# A nanobody against a DUF2789 protein, substitution by substitution

The binder covered a largely helical surface of its target, a DUF2789 domain-containing protein from Gammaproteobacteria. On this surface, leucine and isoleucine side chains lay among asparagines and charged residues. All structures and binding outcomes described here were computed, and none was measured.

Target sequence: MDRSNHTLACLFSQLGLDNKDTYINDFINKNKGIPADIHLANAGIWNQSQAEFLTQAIAEDSDWAEVVDSLDNLLR

Starting nanobody: QVQLQESGGGLVQAGGSLRLSCAASGTFSSILEEGWYRQAPGKERELVASIILGEFTNYADSVKGRFTISRDNAKNTVYLQMNSLKPEDTAVYYCAVFVLPSPRSRRGEWYWGQGTQVTVSS

Numbering runs sequentially along each chain and follows no antibody scheme.

All three binding loops of the starting nanobody met the target. In CDR1, L32 rested against target S70 and N73, and E33 formed a salt bridge with target K32. In CDR2, I52, L53 and F56 together covered target L8, D21, I24, N25, I28 and L74. Binder T57 hydrogen-bonded to target N25, and binder N58 to target N25 and N29. In CDR3, F98, R106 and G108 gathered around target N73, with R106 also reaching target D69.

Each variant was built on the best design available at that point, called the baseline, and compared with it. Substitutions always refer to the binder.

## L32T and L53F

In the prediction, L32T with L53F seemed to hurt binding. Binder L32 had lain against target S70 and N73, and binder L53 against target L8 and L74. The variant could not be placed reliably, so its contacts were unknown. Threonine is shorter and more polar than leucine, while phenylalanine is bulkier, and either could have spoiled the fit. Both leucines stayed.

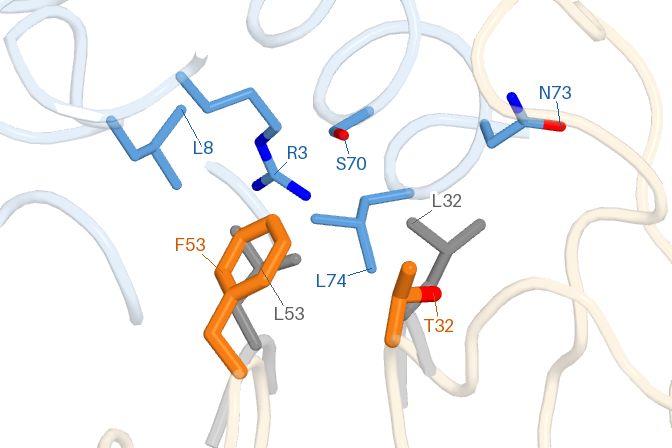
L32T and L53F laid onto the earlier design's pose, with old side chains in gray, new ones in orange, and target L8, S70, N73 and L74 in blue. Throughout, dashed lines are the polar contacts of just the one model drawn; the description keeps to bonds found in a majority of the models.

## S30K

Modeling suggested that the binder gained affinity with S30K. The serine had made no lasting contact, whereas the lysine formed a salt bridge with target E66 and a hydrogen bond with target S70. Its length and positive charge probably let it use an acidic partner beyond the reach of serine. K30 entered the baseline.

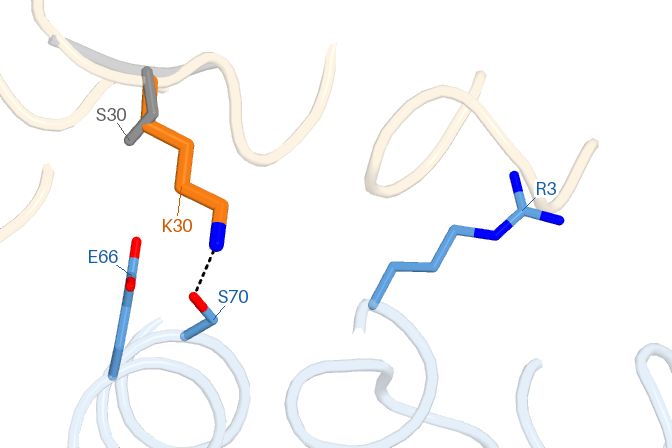
S30K with target R3, E66 and S70.

## N58S

Judged against the baseline, N58S conferred about the same predicted binding. The asparagine's hydrogen bond to target N29 gave way to serine packing against target N25. Binder S50 and I52 gained contacts with N25, while F56 lost its packing there and T57 its backbone hydrogen bond. Binder L53 also reached target S70. These gains and losses may have balanced out, and the serine was not adopted.

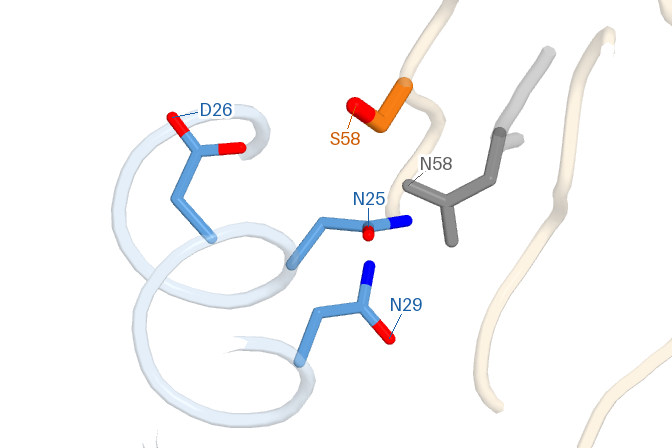
N58S with target N25, D26 and N29.

## L32K

L32K, when placed in the baseline, shifted predicted binding sharply for the worse. The leucine had fitted against target S70 and N73, and with lysine no dependable arrangement of the complex emerged. A likely explanation is the cost of partly burying a charge without a compensating partner. L32 was retained.

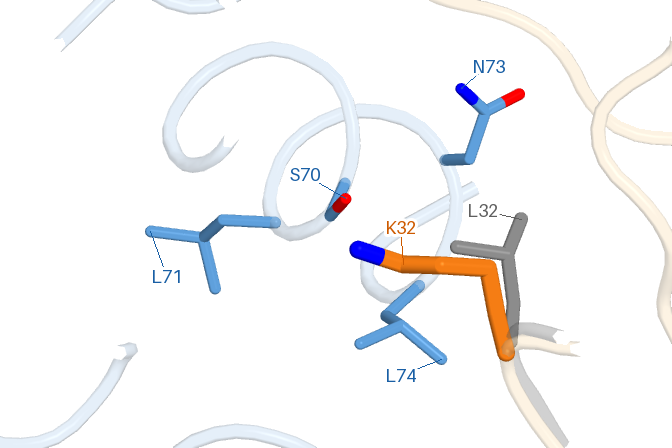
L32K laid onto the earlier design's pose, with target S70, L71, N73 and L74.

## T57I

In the T57I variant, modeled binding was about as strong as in the baseline. T57 had made a backbone hydrogen bond to target N25, which the isoleucine only grazed. Neither that bond nor the threonine hydroxyl appeared to contribute much, and the baseline was left alone.

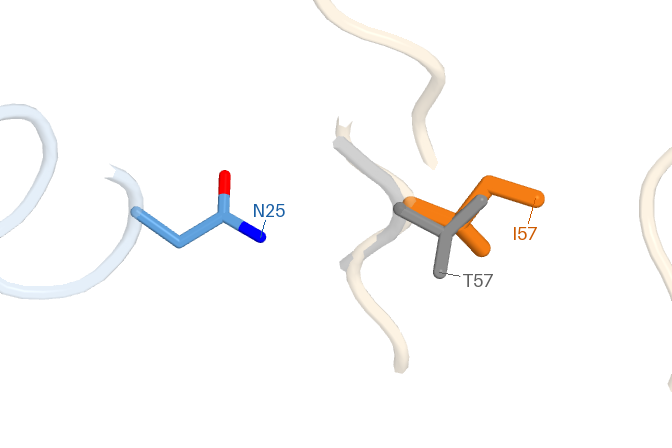
T57I with target N25.

## G108L

Here G108L greatly lowered predicted binding. The glycine had formed a backbone hydrogen bond with target N73, and the variant had no trustworthy position on the target. Glycine permits close approaches and backbone angles that other residues find difficult, so leucine may have crowded the target or distorted CDR3. G108 stayed.

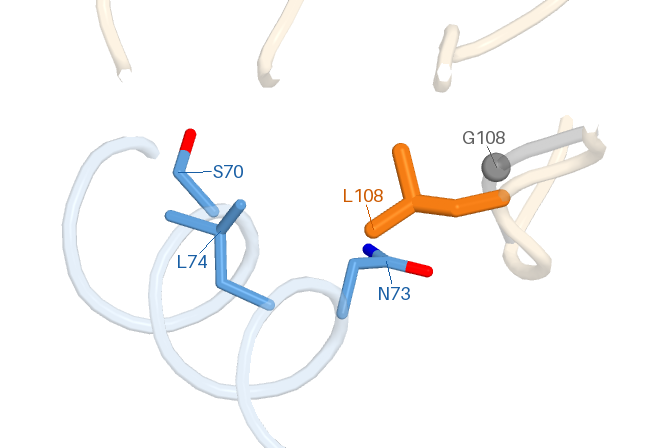
G108L laid onto the earlier design's pose, with target S70, N73 and L74.

## F98Y

F98Y seemed to matter little for computed binding. The ring still lay against target N73, and the new hydroxyl hydrogen-bonded to that residue's backbone. A hydroxyl must give up bonds to water when it enters an interface, which may explain why the added contact brought no clear benefit. The baseline kept F98.

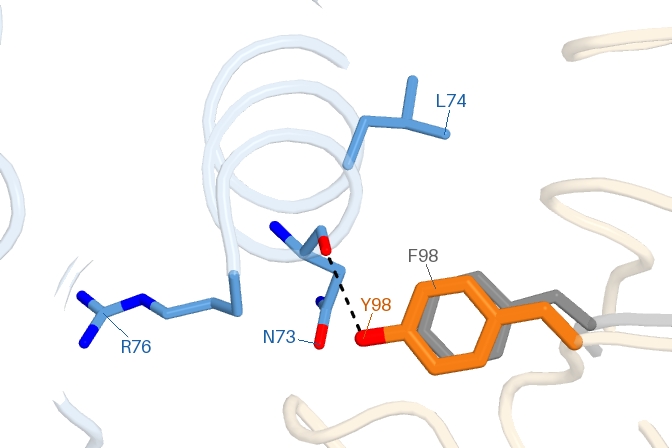
F98Y with target N73, L74 and R76.

## E33W and L53H

With E33W and L53H together, modeling suggested a large loss of affinity. Binder E33 had paired with target K32, and binder L53 had covered target L8 and L74. The variant's placement was too uncertain to assign new contacts. Tryptophan removed the negative charge, and histidine put a polar ring at a hydrophobic position, but their separate effects could not be read from the pair. Neither was kept.

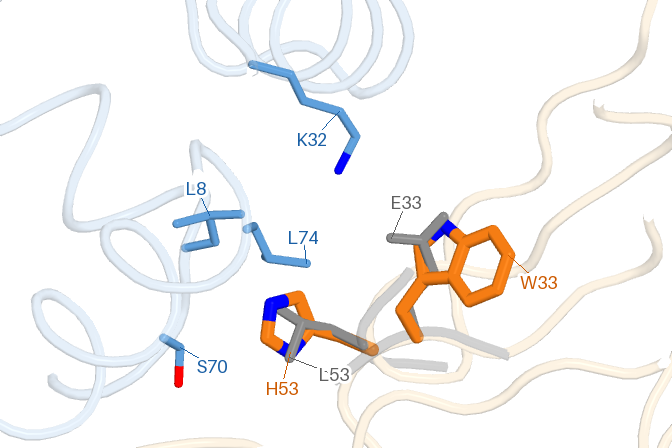
E33W and L53H laid onto the earlier design's pose, with target L8, K32, S70 and L74.

## R107K

Compared with the baseline, R107K brought essentially no change in predicted binding. Arginine and lysine each only brushed target N73. The substitution preserved a long, positive side chain at a loosely engaged position, which plausibly explains the tolerance. R107 remained.

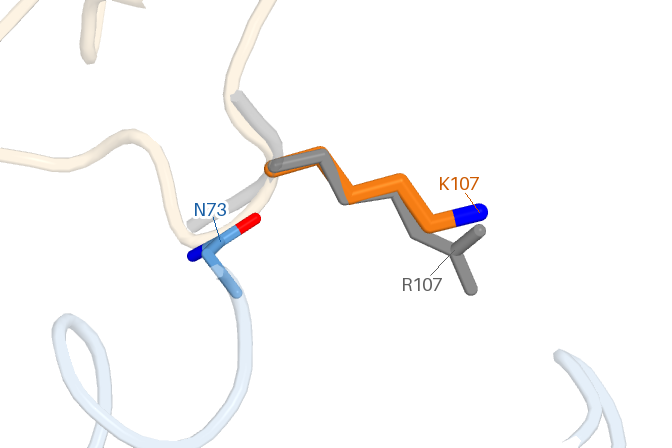
R107K with target N73.

## N58E

Introducing N58E shifted predicted binding unfavorably. The asparagine had hydrogen-bonded to target N29, and no reliable binding geometry was found for the variant. Glutamate is longer, is charged and lacks the amide's hydrogen-bond donor, so it may have fitted poorly beside the target's asparagines. It was set aside.

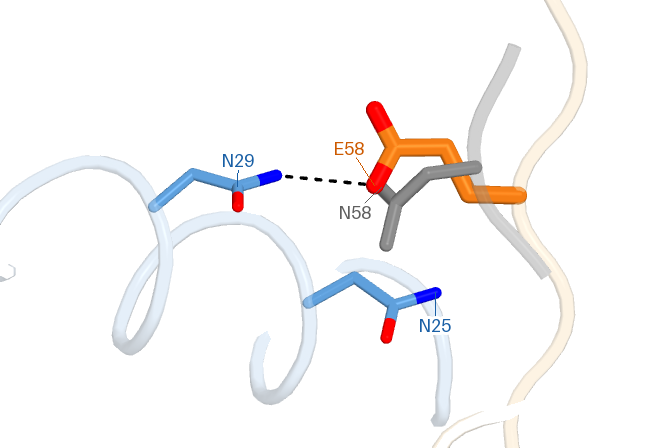
N58E with target N25 and N29.

## N58G

In the N58G variant, predicted binding was far stronger than in the baseline. Glycine gave up the hydrogen bond to target N29 and hardly met target N25, but its neighbors rearranged. Binder S50 gained backbone and side-chain hydrogen bonds with N25, and binder I52 settled against it. Binder F56 lost its packing on N25, and T57 its backbone bond.

Removing the side chain may have let CDR2 sit more comfortably on this helix. N58S had produced similar shifts without a benefit, although it lacked the S50 backbone bond, so the contacts explained the gain only in part. G58 joined K30 in the baseline.

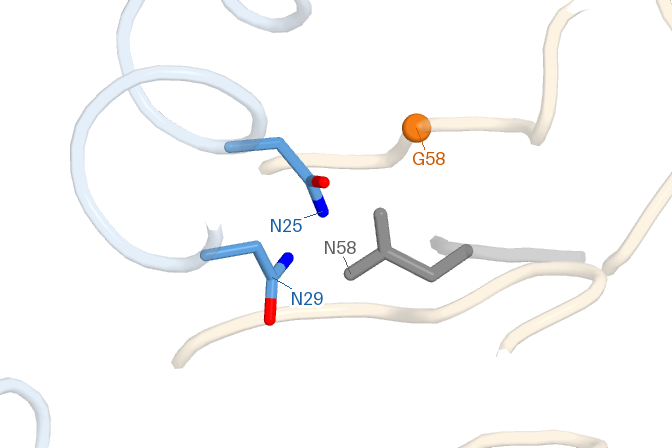
N58G with target N25 and N29.

## L32A and L53S

Here L32A with L53S lowered predicted binding severely. In the updated baseline, binder L32 contacted target S70, N73 and L74, and binder L53 contacted target L8, S70 and L74. Their small replacements merely skimmed L74. Binder K30 also lost its bonds to target E66 and S70, while binder S50 gained a hydrogen bond to target N29. Lost hydrophobic packing was the likely cause, though neither substitution could be singled out. The pair was dropped.

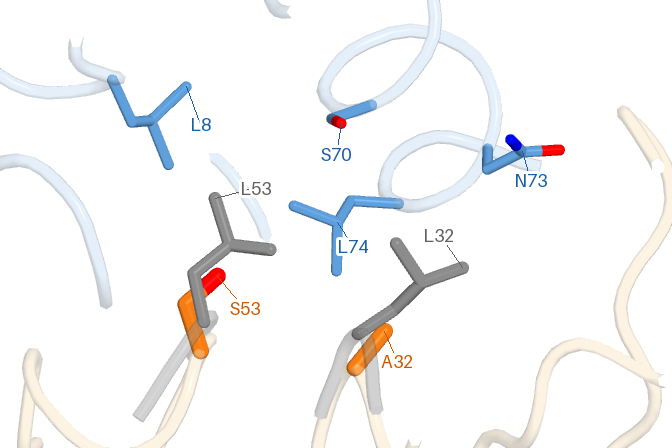
L32A and L53S with target L8, S70, N73 and L74.

## L53S and R107G

L53S combined with R107G seemed to hurt modeled binding badly. The leucine's packing on target L8, S70 and L74 dwindled to a faint contact with L8. Binder G107 made a backbone hydrogen bond to target N73, which the arginine had only brushed, but binder L32, R106 and G108 lost their contacts there. Binder L100 moved against N73, and binder R104 formed salt bridges with target D61 and D69.

These new contacts evidently did not compensate. Both variants containing L53S fared very poorly, which suggested a need for leucine without isolating its effect. The baseline was unchanged.

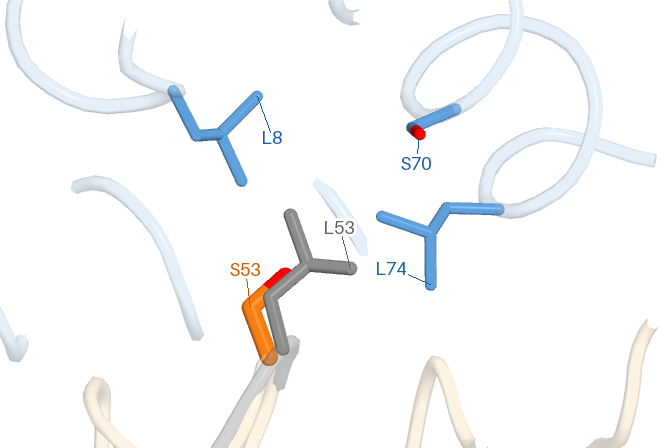
L53S with target L8, S70 and L74.

## T57K

Modeling suggested that the binder retained its affinity with T57K. Like the threonine, the lysine made only glancing contact with target D21, T22 and N25, and it formed no salt bridge with D21. Together with T57I, this suggested that the side chain here mattered little. T57 stayed.

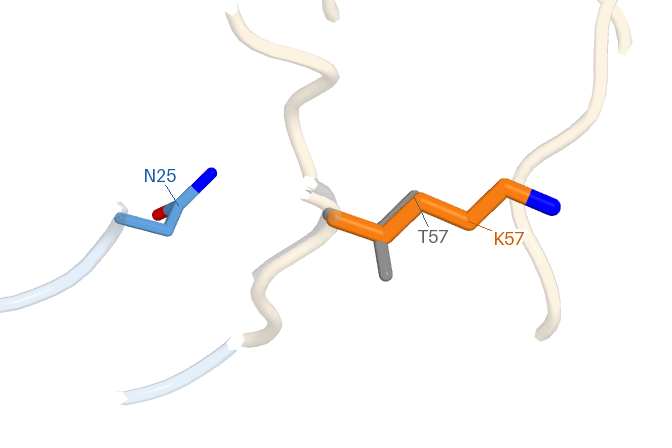
T57K with target N25.

## L32I

Judged against the baseline, L32I conferred diminished predicted binding. Isoleucine kept the packing on target N73 and L74 but lost target S70. Binder L53 and F98 both lost their packing on L74, while binder E33 gained some. Isoleucine branches closer to the backbone than leucine does, so shape probably mattered here as well as hydrophobicity. L32 was kept.

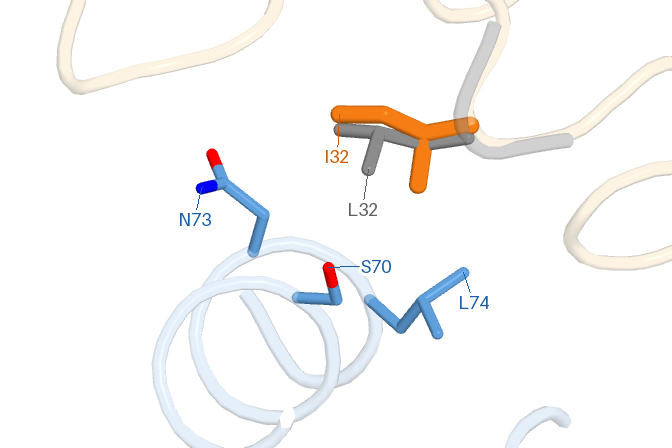
L32I with target S70, N73 and L74.

## S50D and F56Y

S50D and F56Y, when placed in the baseline, shifted predicted binding favorably. Binder S50 had bonded to target N25 alone. The aspartate lost the backbone bond but hydrogen-bonded to target N25 and N29, whose amides are suitable donors for a carboxylate.

Binder Y56 preserved the phenylalanine's packing on target L8, A9, D21 and I24 and its backbone bond to N25, and it added a hydrogen bond to the backbone of A9. Either substitution, or both, could have supplied the gain. They entered the baseline together.

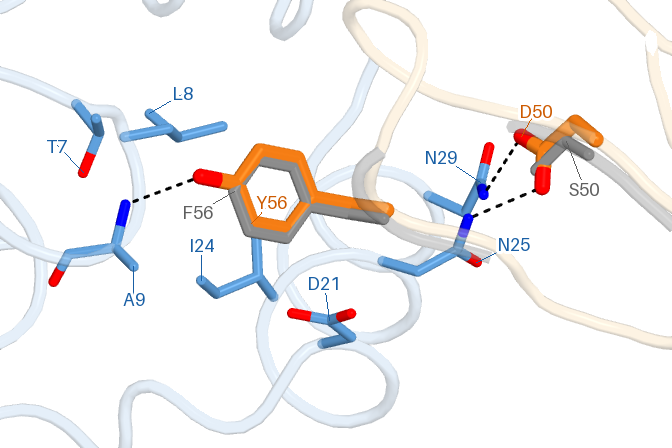
S50D and F56Y with target L8, A9, D21, I24, N25 and N29.

## E33Y

In the E33Y variant, computed binding was weaker than in the baseline. The salt bridge with target K32 disappeared, and the tyrosine made only marginal contact with target N29, K32 and L74. The ring apparently offered too little to replace the charge pair, and E33 was retained.

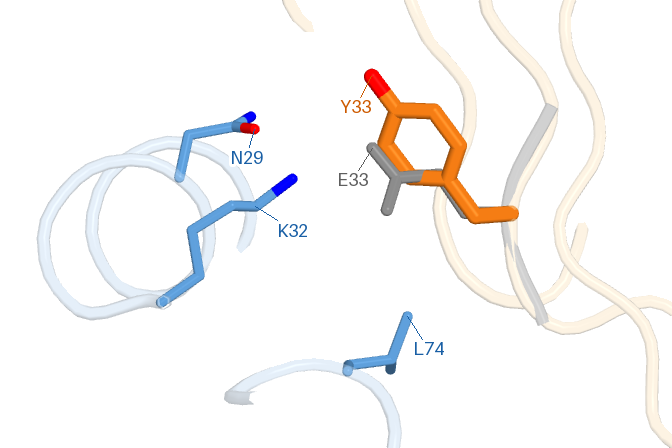
E33Y with target N29, K32 and L74.

## E33W

Here E33W lowered predicted binding. Tryptophan exchanged the salt bridge with target K32 for packing on target L74, while binder F98 lost its own packing on L74. Binder R106 gained a salt bridge with target D69. Both aromatic replacements of E33 did worse, which supported the inference that its charge was useful. The baseline kept the glutamate.

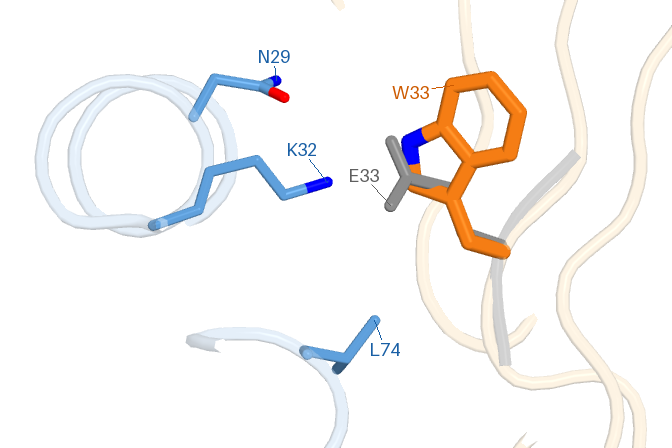
E33W with target N29, K32 and L74.

## The resulting design: S30K, S50D, F56Y and N58G

The best design overall carried these four substitutions. Its predicted binding was far better than that of the starting nanobody, and its interface was modeled with confidence.

Final sequence: QVQLQESGGGLVQAGGSLRLSCAASGTFSKILEEGWYRQAPGKERELVADIILGEYTGYADSVKGRFTISRDNAKNTVYLQMNSLKPEDTAVYYCAVFVLPSPRSRRGEWYWGQGTQVTVSS

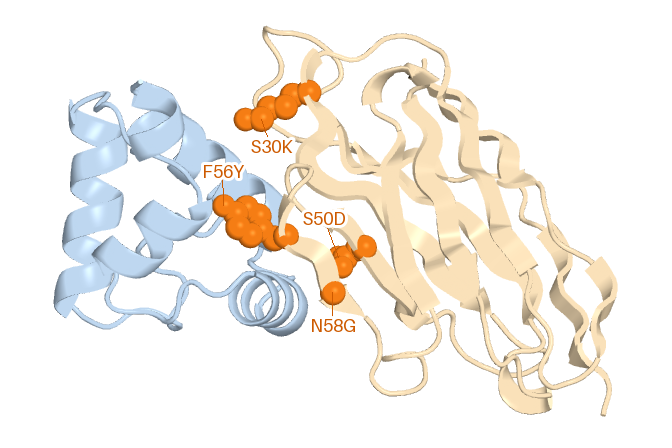
The whole final complex, with the target in pale blue, the binder in pale orange, and side chains that differ from the start as orange spheres.

## What this target wants from a binder

The predictions favored a hydrophobic center, with binder L32, I52 and L53 covering target L8, I28, S70 and L74. Aromatic rings flanked it, with binder Y56 on target L8, A9, D21 and I24, and binder F98 on target N73 and L74. Leucine did best among the residues tried at 32. The case for leucine at 53 rested on paired substitutions, and I52 was never varied.

Around that center, the models favored complementary charges, with binder K30 facing target E66 and binder E33 facing target K32. Near target N25 and N29, they preferred glycine at binder position 58, along with D50 and Y56 as a pair. Glycine at 108 preserved a backbone bond to target N73. Binder position 57 tolerated different side chains, 98 accepted tyrosine, and 107 accepted lysine, although in the final model R107 paired with target D72 and lay near the like-charged target R76.

The predictions argued against charge or altered branching at binder position 32, aromatic rings at 33, glutamate at 58 and a bulky residue at 108. They also disfavored every combination that replaced L53, even when new salt bridges formed elsewhere.